# Fitting an antibody to the tail end of a glutaredoxin-like protein

The surface at stake here is the tail end of a small protein: a closing helix, the last few residues after it, and the strand and loops alongside. Greasy and aromatic side chains sit there among many charged ones, so a binder has to bury the first kind and pair up with the second. The target is a glutaredoxin domain-containing protein from a viral metagenome, and the binder is an antibody Fv, made of a VH and a VL domain.

No binding was measured in a lab: the structures and the outcomes below all come from computation.

Target sequence: MEIPNPAPNEITVYSKSGCINCSKVKKLLKEKHFKFTIVDCDDFILEDKEYFLNFMKIKAGFLCKTFPMVFEDNLFIGGYEETIKYLDKILEFDETF

Starting antibody, VH and VL: VH: EVQLVQSGAEVKKPGDSLKISCKGSGYSFSLPFIGWVRQKPGKGLEWMGIIIAARDSIRYSPSSLGQVSISVDKSISTAYLQWSSLKASDTAMYYCARFDIPPPLQGGSTMRSYWGQGTLVTVSS VL: QSVLTQPPSVSAAPGQKVTISCSGSNSNIGGHRVSWYQQLPETAPKLLIYENNKRQSGIPDRFSGSKSGTSATLGITGLQTGDEADYYCGTRDNSLSARVFGTGTKVTVL

The predicted pose of the binder on its target:
């Protein structure tokens, strides 16, 4: 089962079921009118969790076990807290630009 | 490294259409701010507008609204400035600019900006 | 004409300090963050300062910005011949619903 790479020129949210912060990130992106793609990771984790985490380690540049995992193109933004901080910084710059 | 390369100089007549381009390389296009700035001969700088590709958000200055169109083709990392009918008063140097805000985990507390080399547009009868 | 007014020119000897004022109103500088741009002769503009006093990556600390009330100031210490350029302030203006540049200041190194 091939795990999708982060979408080119978009925000990508790697998400799983039962993840409250995944839902919060998706809601924030929608409310702030950002384009994004969702990757549902439930089946990847069920099939081979170790393989999935190693795939994400390669993409993020370090071992990450916490959902959501959010990317801008190929650049790892982080989880929920990092995404909030980043989007707030972008919106603040946009507001003053 | 990030580079913005603009299309070549243009000599046009009033009423002509024109589309000039700003092609970027070495960066993600998803969250950059892309702006257009003009400078009429011997005059200062004037913002024309800005687009945030990740949000499909375009803002025009009052003098540009309804006069030009700003657009982006993400597939080729290119921004455009387009007129349907040029006026002599459109004679100017046109610069594109990109502003990056790096994500926190990518070491980004410092904004970076990049500018194209300019496109001279001359509109004369 | 711009709603942000700058002196047309300032000059000083190498090694000296110059300051460039940018005068606005509550509609612009008074409610918004200020940026500063350098335009060397025959080149594209370059961002120096954003968010009133933050330097862009690669800008030496002899360039500084500040804002007070409805005015902003760019300071250049240790003036060098390579600093001869036009300098513009910029900010958002509520009445115009747009970003504006100041009238521009030519810096001459004597």
């Amino acid at each position: 089962m091939e795990i999708p790479n982060p979408a080119p020129n978009e925000i990508t949210v790697y998400s799983k079921s039962g993840c409250i912060n995944c839902s919060k990130v998706k809601k924030l992106l929608k409310e702030k009118h950002f384009k994004f793609t969702i990757v549902d990771c439930d089946d990847f984790i069920l099939e081979d969790k170790e393989y999935f985490l190693n795939f994400m380690k390669i993409k993020a540049g370090f071992l990450c076990k916490t959902f959501p995992m959010v990317f801008e193109d190929n650049l790892f933004i982080g989880g929920y807290e990092e995404t909030i901080k980043y989007l707030d910084k972008i919106l603040e710059f946009d507001e003053t630009f | 490294e990030v580079q913005l390369v603009q299309s070549g100089a243009e000599v046009k007549k009033p009423g002509d259409s024109l589309k000039i381009s700003c092609k970027g390389s070495g960066y993600s296009f998803s969250l950059p701010f892309i702006g257009w700035v003009r400078q009429k001969p011997g005059k200062g700088l004037e913002w024309m507008g800005i687009i945030i590709a990740a949000r499909d958000s375009i803002r025009y200055s009052p003098s540009s609204l309804g006069q030009v169109s700003i657009s982006v083709d993400k597939s080729i990392s290119t921004a455009y400035l387009q007129w349907s009918s040029l006026k002599a008063s459109d004679t100017a140097m046109y610069y594109c600019a990109r502003f990056d805000i790096p994500p926190p985990l990518q070491g980004g507390s410092t904004m970076r900006s990049y500018w194209g080399q300019g496109t001279l547009v001359t509109v004369s009868s | 004409q711009s709603v942000l007014t700058q002196p047309p020119s300032v000059s000083a000897a190498p090694g000296q300090k110059v300051t460039i004022s940018c005068s606005g109103s509550n509609s612009n500088i008074g409610g918004h963050r200020v940026s500063w741009y350098q335009q060397l002769p025959e080149t594209a503009p370059k961002l120096l300062i954003y968010e009133n006093n933050k330097r862009q990556s690669g800008i030496p600390d002899r360039f500084s910005g500040s804002k007070s009330g409805t005015s902003a100031t760019l300071g250049i210490t240790g003036l060098q011949t390579g600093d001869e350029a036009d300098y513009y302030c910029g900010t958002r203006d509520n009445s115009l619903s747009a970003r504006v540049f100041g009238t521009g200041t030519k810096v001459t190194v004597l």

Antibody residues are numbered sequentially along each chain, not by an antibody numbering scheme. In the starting model, VH covered most of the site. Its Phe33 lay against the target's Ile90, Phe93 and Asp94, while Arg55 and Arg59 formed salt bridges with Asp94. VH Asp56 paired with the target's Lys35, and the tip of CDR-H3 reached the strand around Phe76 and Ile77. VL added a smaller share near Glu92 and Phe97. Each design below changed the best design so far.

## VH p.Leu31Pro

Next to the starting antibody, the p.Leu31Pro variant was predicted to bind the target about equally well, so the starting antibody was kept. Leu31, in CDR-H1, had rested against the target's Phe34, Glu72, Tyr86 and Ile90, and Pro31 made no steady contact. VH Gln106 also lost its hold on Leu75 and Phe76. In exchange, VH Phe33 reached Phe97 and VL Glu51 formed a salt bridge with Lys89. Those gains may have offset the losses.

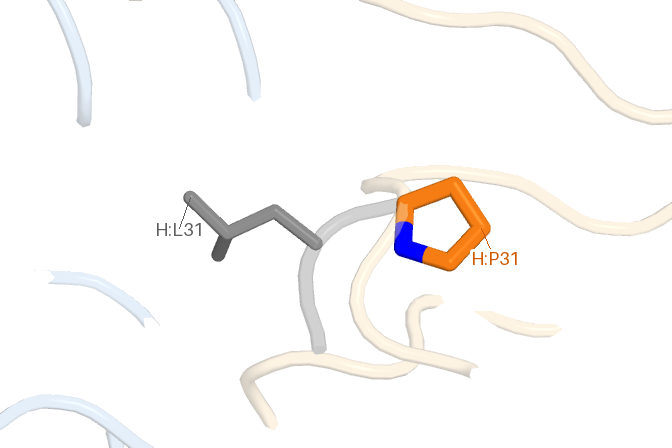
VH p.Leu31Pro, with the old binder laid onto the new pose: the old side chain is gray and the new one orange, and no target residue (blue in these close-ups) is near enough to be drawn. Here and below, any dashes link polar atoms that lie close in one sampled model; the description keeps to bonds found in a majority of the models.

## VH p.Ile52Leu

Carrying p.Ile52Leu, the modelled complex appeared more stable than the best design so far, and the substitution was carried forward. Residue 52 is in CDR-H2. Ile52 had touched the target's Asp94, whereas Leu52 sat only at the margin of Ile90 and Asp94. The swap keeps a greasy side chain of the same size and changes only its branching. The contacts do not explain the gain.

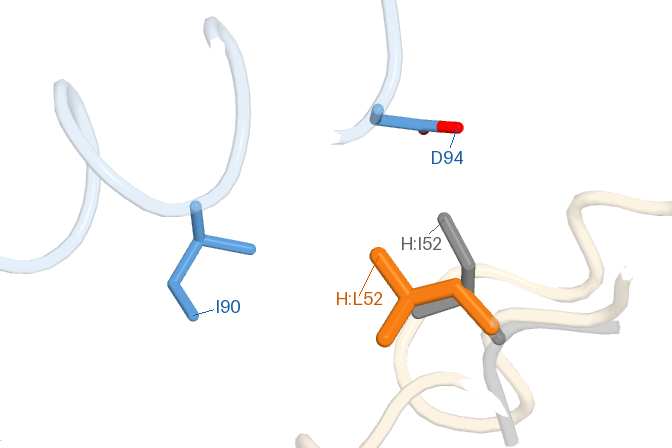
VH p.Ile52Leu, with the target's Ile90 and Asp94.

## VH p.Asp56Val/p.Pro103Asn

The pair p.Asp56Val/p.Pro103Asn was predicted to be strongly unfavorable for binding, and it was dropped. Asp56, in CDR-H2, had formed a salt bridge with the target's Lys35. Val56 cannot carry that charge, though it lay against His33 and Lys35 and gained a backbone hydrogen bond with His33. In CDR-H3, Pro103 had touched Leu75 and Tyr86, and Asn103 kept only Leu75. The whole pose shifted, and VH Phe29 lost its backbone hydrogen bond to Asn9. Losing the charge pair is a plausible cause, but the two substitutions were not tested apart.

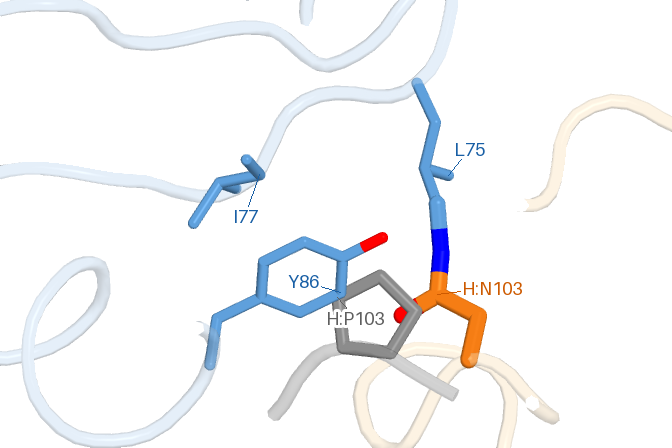
VH p.Pro103Asn, with the target's Leu75, Ile77 and Tyr86.

## VH p.Ile50Val/p.Ser109Leu

Applied to the best design so far, p.Ile50Val/p.Ser109Leu was predicted to favor binding, and both substitutions were carried forward. Residue 50, in CDR-H2, touched the target's Phe97 as either isoleucine or valine. Residue 109, in CDR-H3, changed more. Ser109 had made no steady contact, while Leu109 lay against Tyr86 and the Lys89 side chain. A greasy side chain in place of a small polar one probably buried more surface there, although this design alone cannot assign the credit.

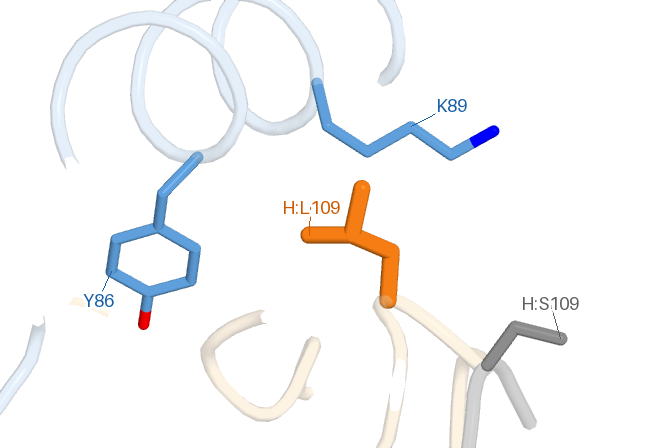
VH p.Ser109Leu, with the target's Tyr86 and Lys89.

## VH p.Pro104Lys/p.Gln106Ile

Next to the best design so far, the p.Pro104Lys/p.Gln106Ile variant was predicted to bind the target far worse, and it was not kept. Both residues are near the tip of CDR-H3. Pro104 had rested against the target's Glu82 and Tyr86. Gln106 had touched Leu75, and its side chain had hydrogen-bonded to the backbone of Phe76. Neither Lys104 nor Ile106 made a steady contact. Isoleucine has no polar group with which to replace glutamine's hydrogen bond, which may be part of the loss, but the two changes cannot be separated.

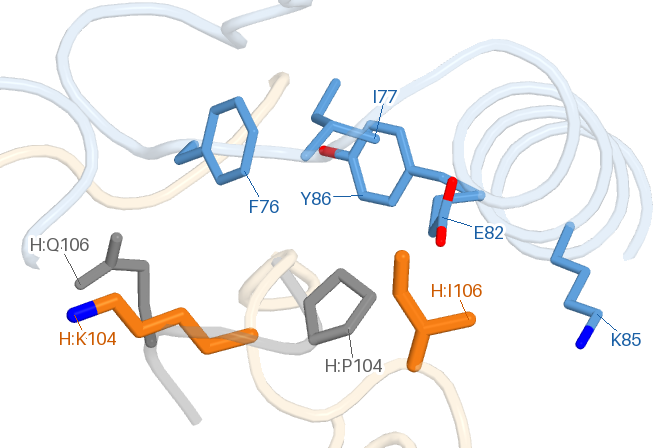
VH p.Pro104Lys/p.Gln106Ile, with the old binder laid onto the new pose and the target's Phe76, Ile77, Glu82, Lys85 and Tyr86.

## VH p.Phe33Ile/p.Leu105Tyr

Carrying p.Phe33Ile/p.Leu105Tyr, the modelled complex appeared less stable than the best design so far, which therefore stood. Phe33, in CDR-H1, had by now settled among the target's Ile90, Phe93, Asp94 and Phe97, and Ile33 reached only Phe93 and Asp94. In CDR-H3, Tyr105 kept leucine's neighbors, Phe62, Phe76 and Glu82, and added a hydrogen bond to Glu82. The smaller, non-aromatic residue 33 is the likelier source of the loss, though this pair does not prove it.

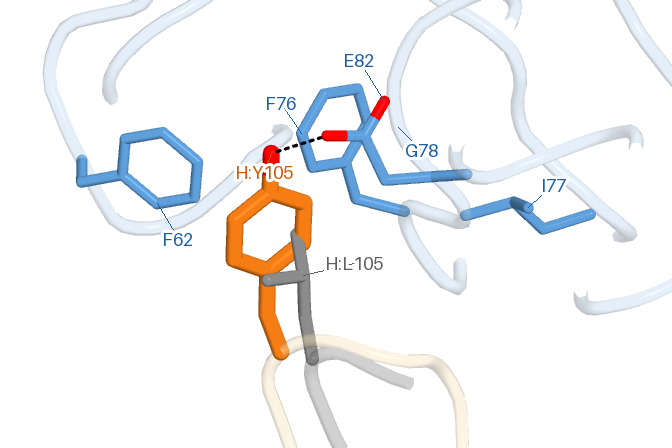
VH p.Leu105Tyr, with the target's Phe62, Phe76, Ile77, Gly78 and Glu82.

## VH p.Pro103Ile/p.Met111Ile with VL p.Ala98Ile

The combination of VH p.Pro103Ile/p.Met111Ile and VL p.Ala98Ile was predicted to be strongly unfavorable for binding, and it was set aside. In CDR-H3, Pro103 had touched the target's Leu75, Ile77 and Tyr86, but Ile103 kept only Leu75. Met111 had lain against Phe93, and Ile111 met Thr96 instead. In CDR-L3, Ala98 had been at the edge of Phe97, and Ile98 made no steady contact. All three replacements were greasy, so greasiness alone was evidently not enough, but which one did the harm is unknown.

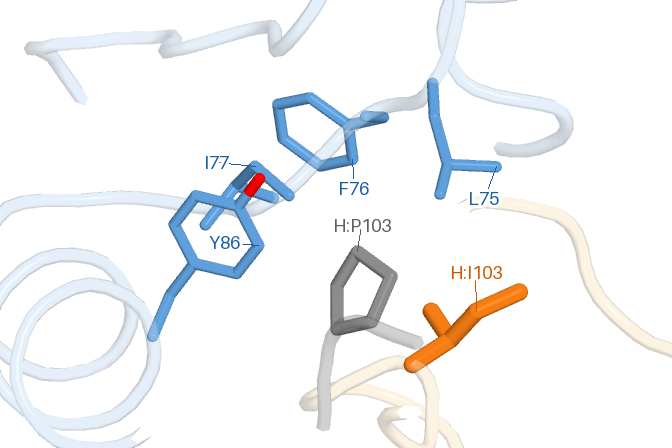
VH p.Pro103Ile, with the target's Leu75, Phe76, Ile77 and Tyr86.

## VH p.Arg59Lys

Applied to the best design so far, p.Arg59Lys was predicted to be roughly binding-neutral, so Arg59 stayed. This CDR-H2 residue faces the target's Asp94 and Phe97. Arg59 had formed a salt bridge with Asp94 and lain along Phe97. Lys59 did both, and also hydrogen-bonded to the backbone of Asp94. Both side chains are long and positively charged, which probably explains why they were interchangeable.

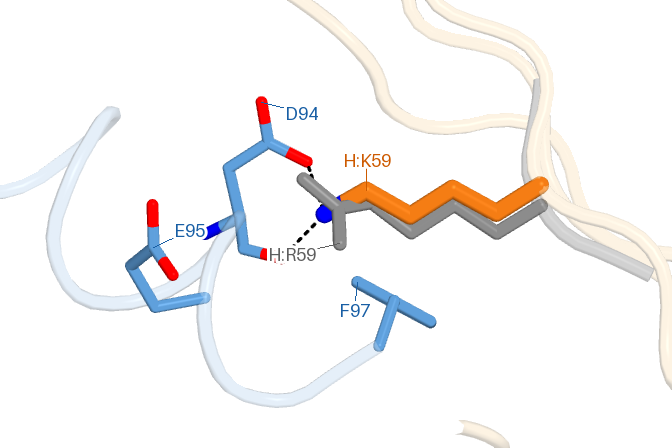
VH p.Arg59Lys, with the target's Asp94, Glu95 and Phe97.

## VH p.Phe33Gly/p.Ile101Leu with VL p.Arg92Leu

Next to the best design so far, the variant with VH p.Phe33Gly/p.Ile101Leu and VL p.Arg92Leu was predicted to bind the target far worse, and it was not kept. Gly33 has no side chain, and every steady contact of Phe33 disappeared. In CDR-H3, Leu101 kept its backbone hydrogen bond to the target's Tyr86 but lost Phe93. In CDR-L3, Arg92 had touched Thr96 and hydrogen-bonded to the backbone of Phe97, and Leu92 only skirted Glu95. Emptying the aromatic position probably hurt, but the share of each change is unresolved.

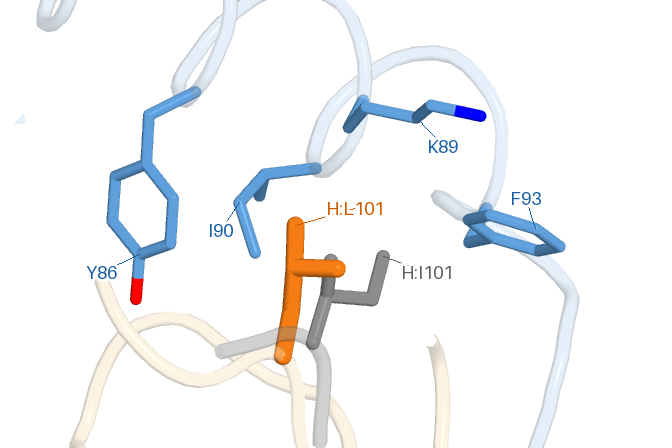
VH p.Ile101Leu, with the target's Tyr86, Lys89, Ile90 and Phe93.

## VH p.Ser57Asp

Carrying p.Ser57Asp, the modelled complex appeared far less stable than the best design so far, and Ser57 was retained. Residue 57 is in CDR-H2, where the serine had only grazed the target's Asp94. Asp57 set a second negative charge near that aspartate. VH Arg55 lost its salt bridge with Asp94, and both Phe33 and Arg59 came away from Phe97. Repulsion between the two acids is the likely reason.

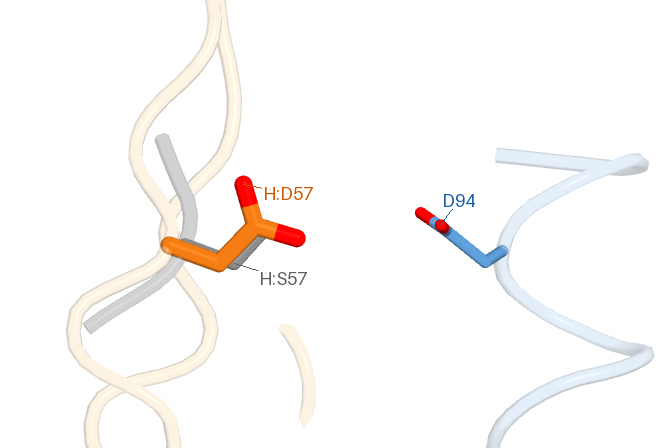
VH p.Ser57Asp, with the target's Asp94.

## VH p.Phe33Leu

The single substitution p.Phe33Leu was predicted to be strongly unfavorable for binding, and Phe33 was retained. Leu33 kept the target's Phe93 but lost Ile90, Asp94 and Phe97. Its neighbors Val50 and Arg59 let go of Phe97 as well. Leucine is greasy but smaller than phenylalanine and not aromatic, so it probably filled this spot poorly.

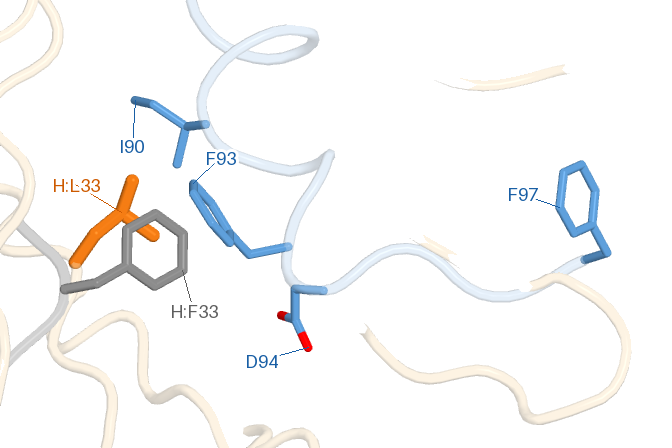
VH p.Phe33Leu, with the target's Ile90, Phe93, Asp94 and Phe97.

## VH p.Phe33Trp/p.Val50Ile with VL p.Arg99His

Applied to the best design so far, VH p.Phe33Trp/p.Val50Ile with VL p.Arg99His was predicted to favor binding, and all three substitutions were carried forward. Trp33 kept all of phenylalanine's neighbors and added a hydrogen bond to the target's Asp94. Position 50 returned to its original isoleucine, still against Phe97. In CDR-L3, His99 gave up contact with Phe93 but held the backbone of Thr96 and gained a backbone hydrogen bond with Phe97. Tryptophan is large, aromatic and able to hydrogen-bond, which suits a site that mixes rings with an acid, yet the credit belongs to the trio.

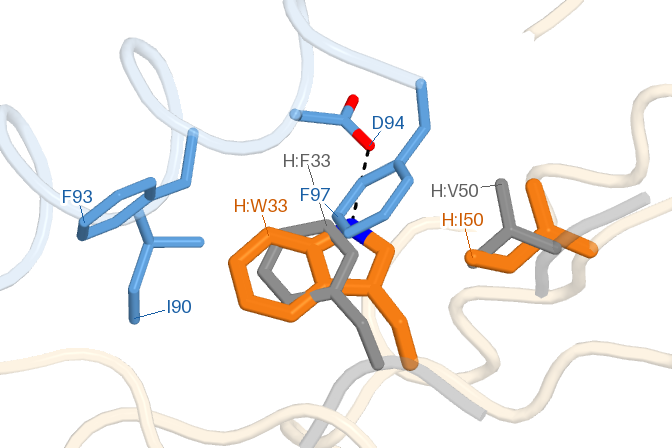
VH p.Phe33Trp/p.Val50Ile, with the target's Ile90, Phe93, Asp94 and Phe97.

## VH p.Ile50Val

Next to the best design so far, the p.Ile50Val variant was predicted to bind the target about equally well, so Ile50 stayed. Valine touched Phe97 just as isoleucine had. The two differ by a single carbon, and the site seemed indifferent to it.

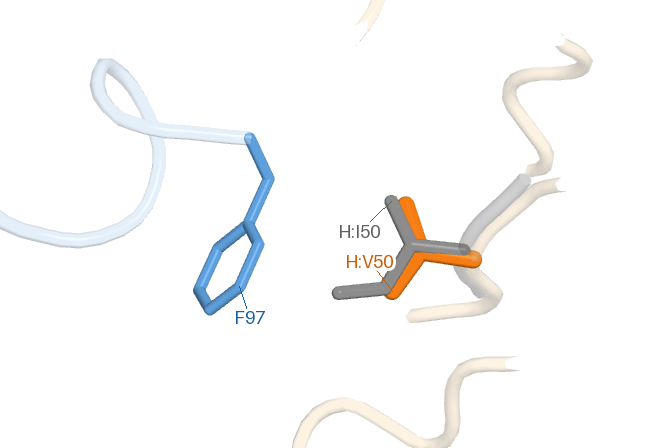
VH p.Ile50Val, with the target's Phe97.

## VH p.Ile50Val with VL p.His99Arg

Carrying VH p.Ile50Val and VL p.His99Arg, the modelled complex appeared far less stable than the best design so far, and neither change was kept. Since p.Ile50Val alone had just made little difference, the loss points to Arg99. It still reached the target's Thr96 and Phe97, but the backbone hydrogen bond with Phe97 was gone. Nearby, VH Trp33 lost its contact with Ile90 and its hydrogen bond to Asp94. Arginine may be too bulky to sit well beside Trp33, as it had been tolerated beside Phe33.

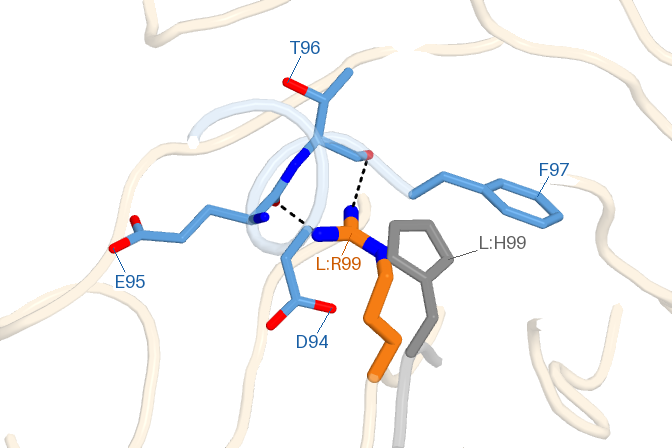
VL p.His99Arg, with the target's Asp94, Glu95, Thr96 and Phe97.

## VH p.Leu31Trp/p.Arg59Ser

The pair p.Leu31Trp/p.Arg59Ser was predicted to be unfavorable for binding, and it was not kept. Trp31 retained leucine's contacts, added the target's Leu87 and hydrogen-bonded to Glu72. Ser59, however, lost the salt bridge and hydrogen bond to Asp94 and only brushed Phe97. Serine is short and uncharged, so the missing charge pair probably outweighed what tryptophan gained, though the two were not tested separately.

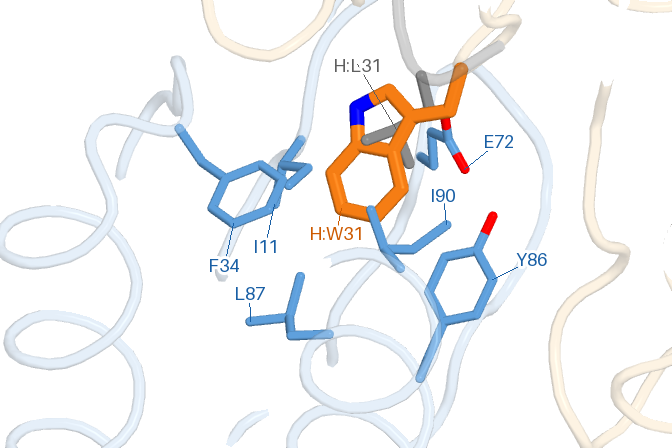
VH p.Leu31Trp, with the target's Ile11, Phe34, Glu72, Tyr86, Leu87 and Ile90.

## The final design

The overall best was the design that introduced VH Trp33 and VL His99. It differs from the starting antibody by VH p.Phe33Trp/p.Ile52Leu/p.Ser109Leu and VL p.Arg99His, and it is predicted to bind far better than that antibody did.

Final antibody, VH and VL: VH: EVQLVQSGAEVKKPGDSLKISCKGSGYSFSLPWIGWVRQKPGKGLEWMGIILAARDSIRYSPSSLGQVSISVDKSISTAYLQWSSLKASDTAMYYCARFDIPPPLQGGLTMRSYWGQGTLVTVSS VL: QSVLTQPPSVSAAPGQKVTISCSGSNSNIGGHRVSWYQQLPETAPKLLIYENNKRQSGIPDRFSGSKSGTSATLGITGLQTGDEADYYCGTRDNSLSAHVFGTGTKVTVL

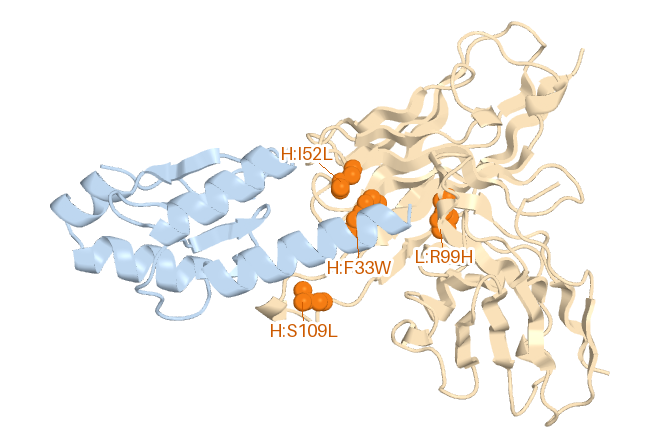
The whole final complex, with the target in pale blue, the binder in pale orange, and the side chains that differ from the start as orange spheres.

## What this target wants from a binder

The predictions favor a large aromatic side chain at VH 33, set among the target's Ile90, Phe93, Asp94 and Phe97. Leucine alone was costly there, and isoleucine and glycine appeared only in losing combinations. Tryptophan arrived in a winning one.

Around Asp94, they favor positive charge. Arginine and lysine served equally at VH 59, and serine there was part of a weaker pair. An added acid at VH 57 is the clearest thing to avoid. Keeping an acid at VH 56, opposite Lys35, also looks sensible, though its loss was tested only alongside another change.

Against Phe97, VH 50 needs a modest greasy side chain, and isoleucine or valine will do. At VL 99, histidine is favored over arginine once Trp33 is present. Leucine is favored at VH 52, for reasons the contacts do not show, and probably at VH 109, beside Tyr86 and Lys89.

At the tip of CDR-H3, the safer course is to keep Pro103, Pro104 and Gln106, since every design that replaced one of them was predicted to be far worse, although always in combination. VH 31 is a caution against judging by contacts alone: proline gave up leucine's contacts there at little predicted cost.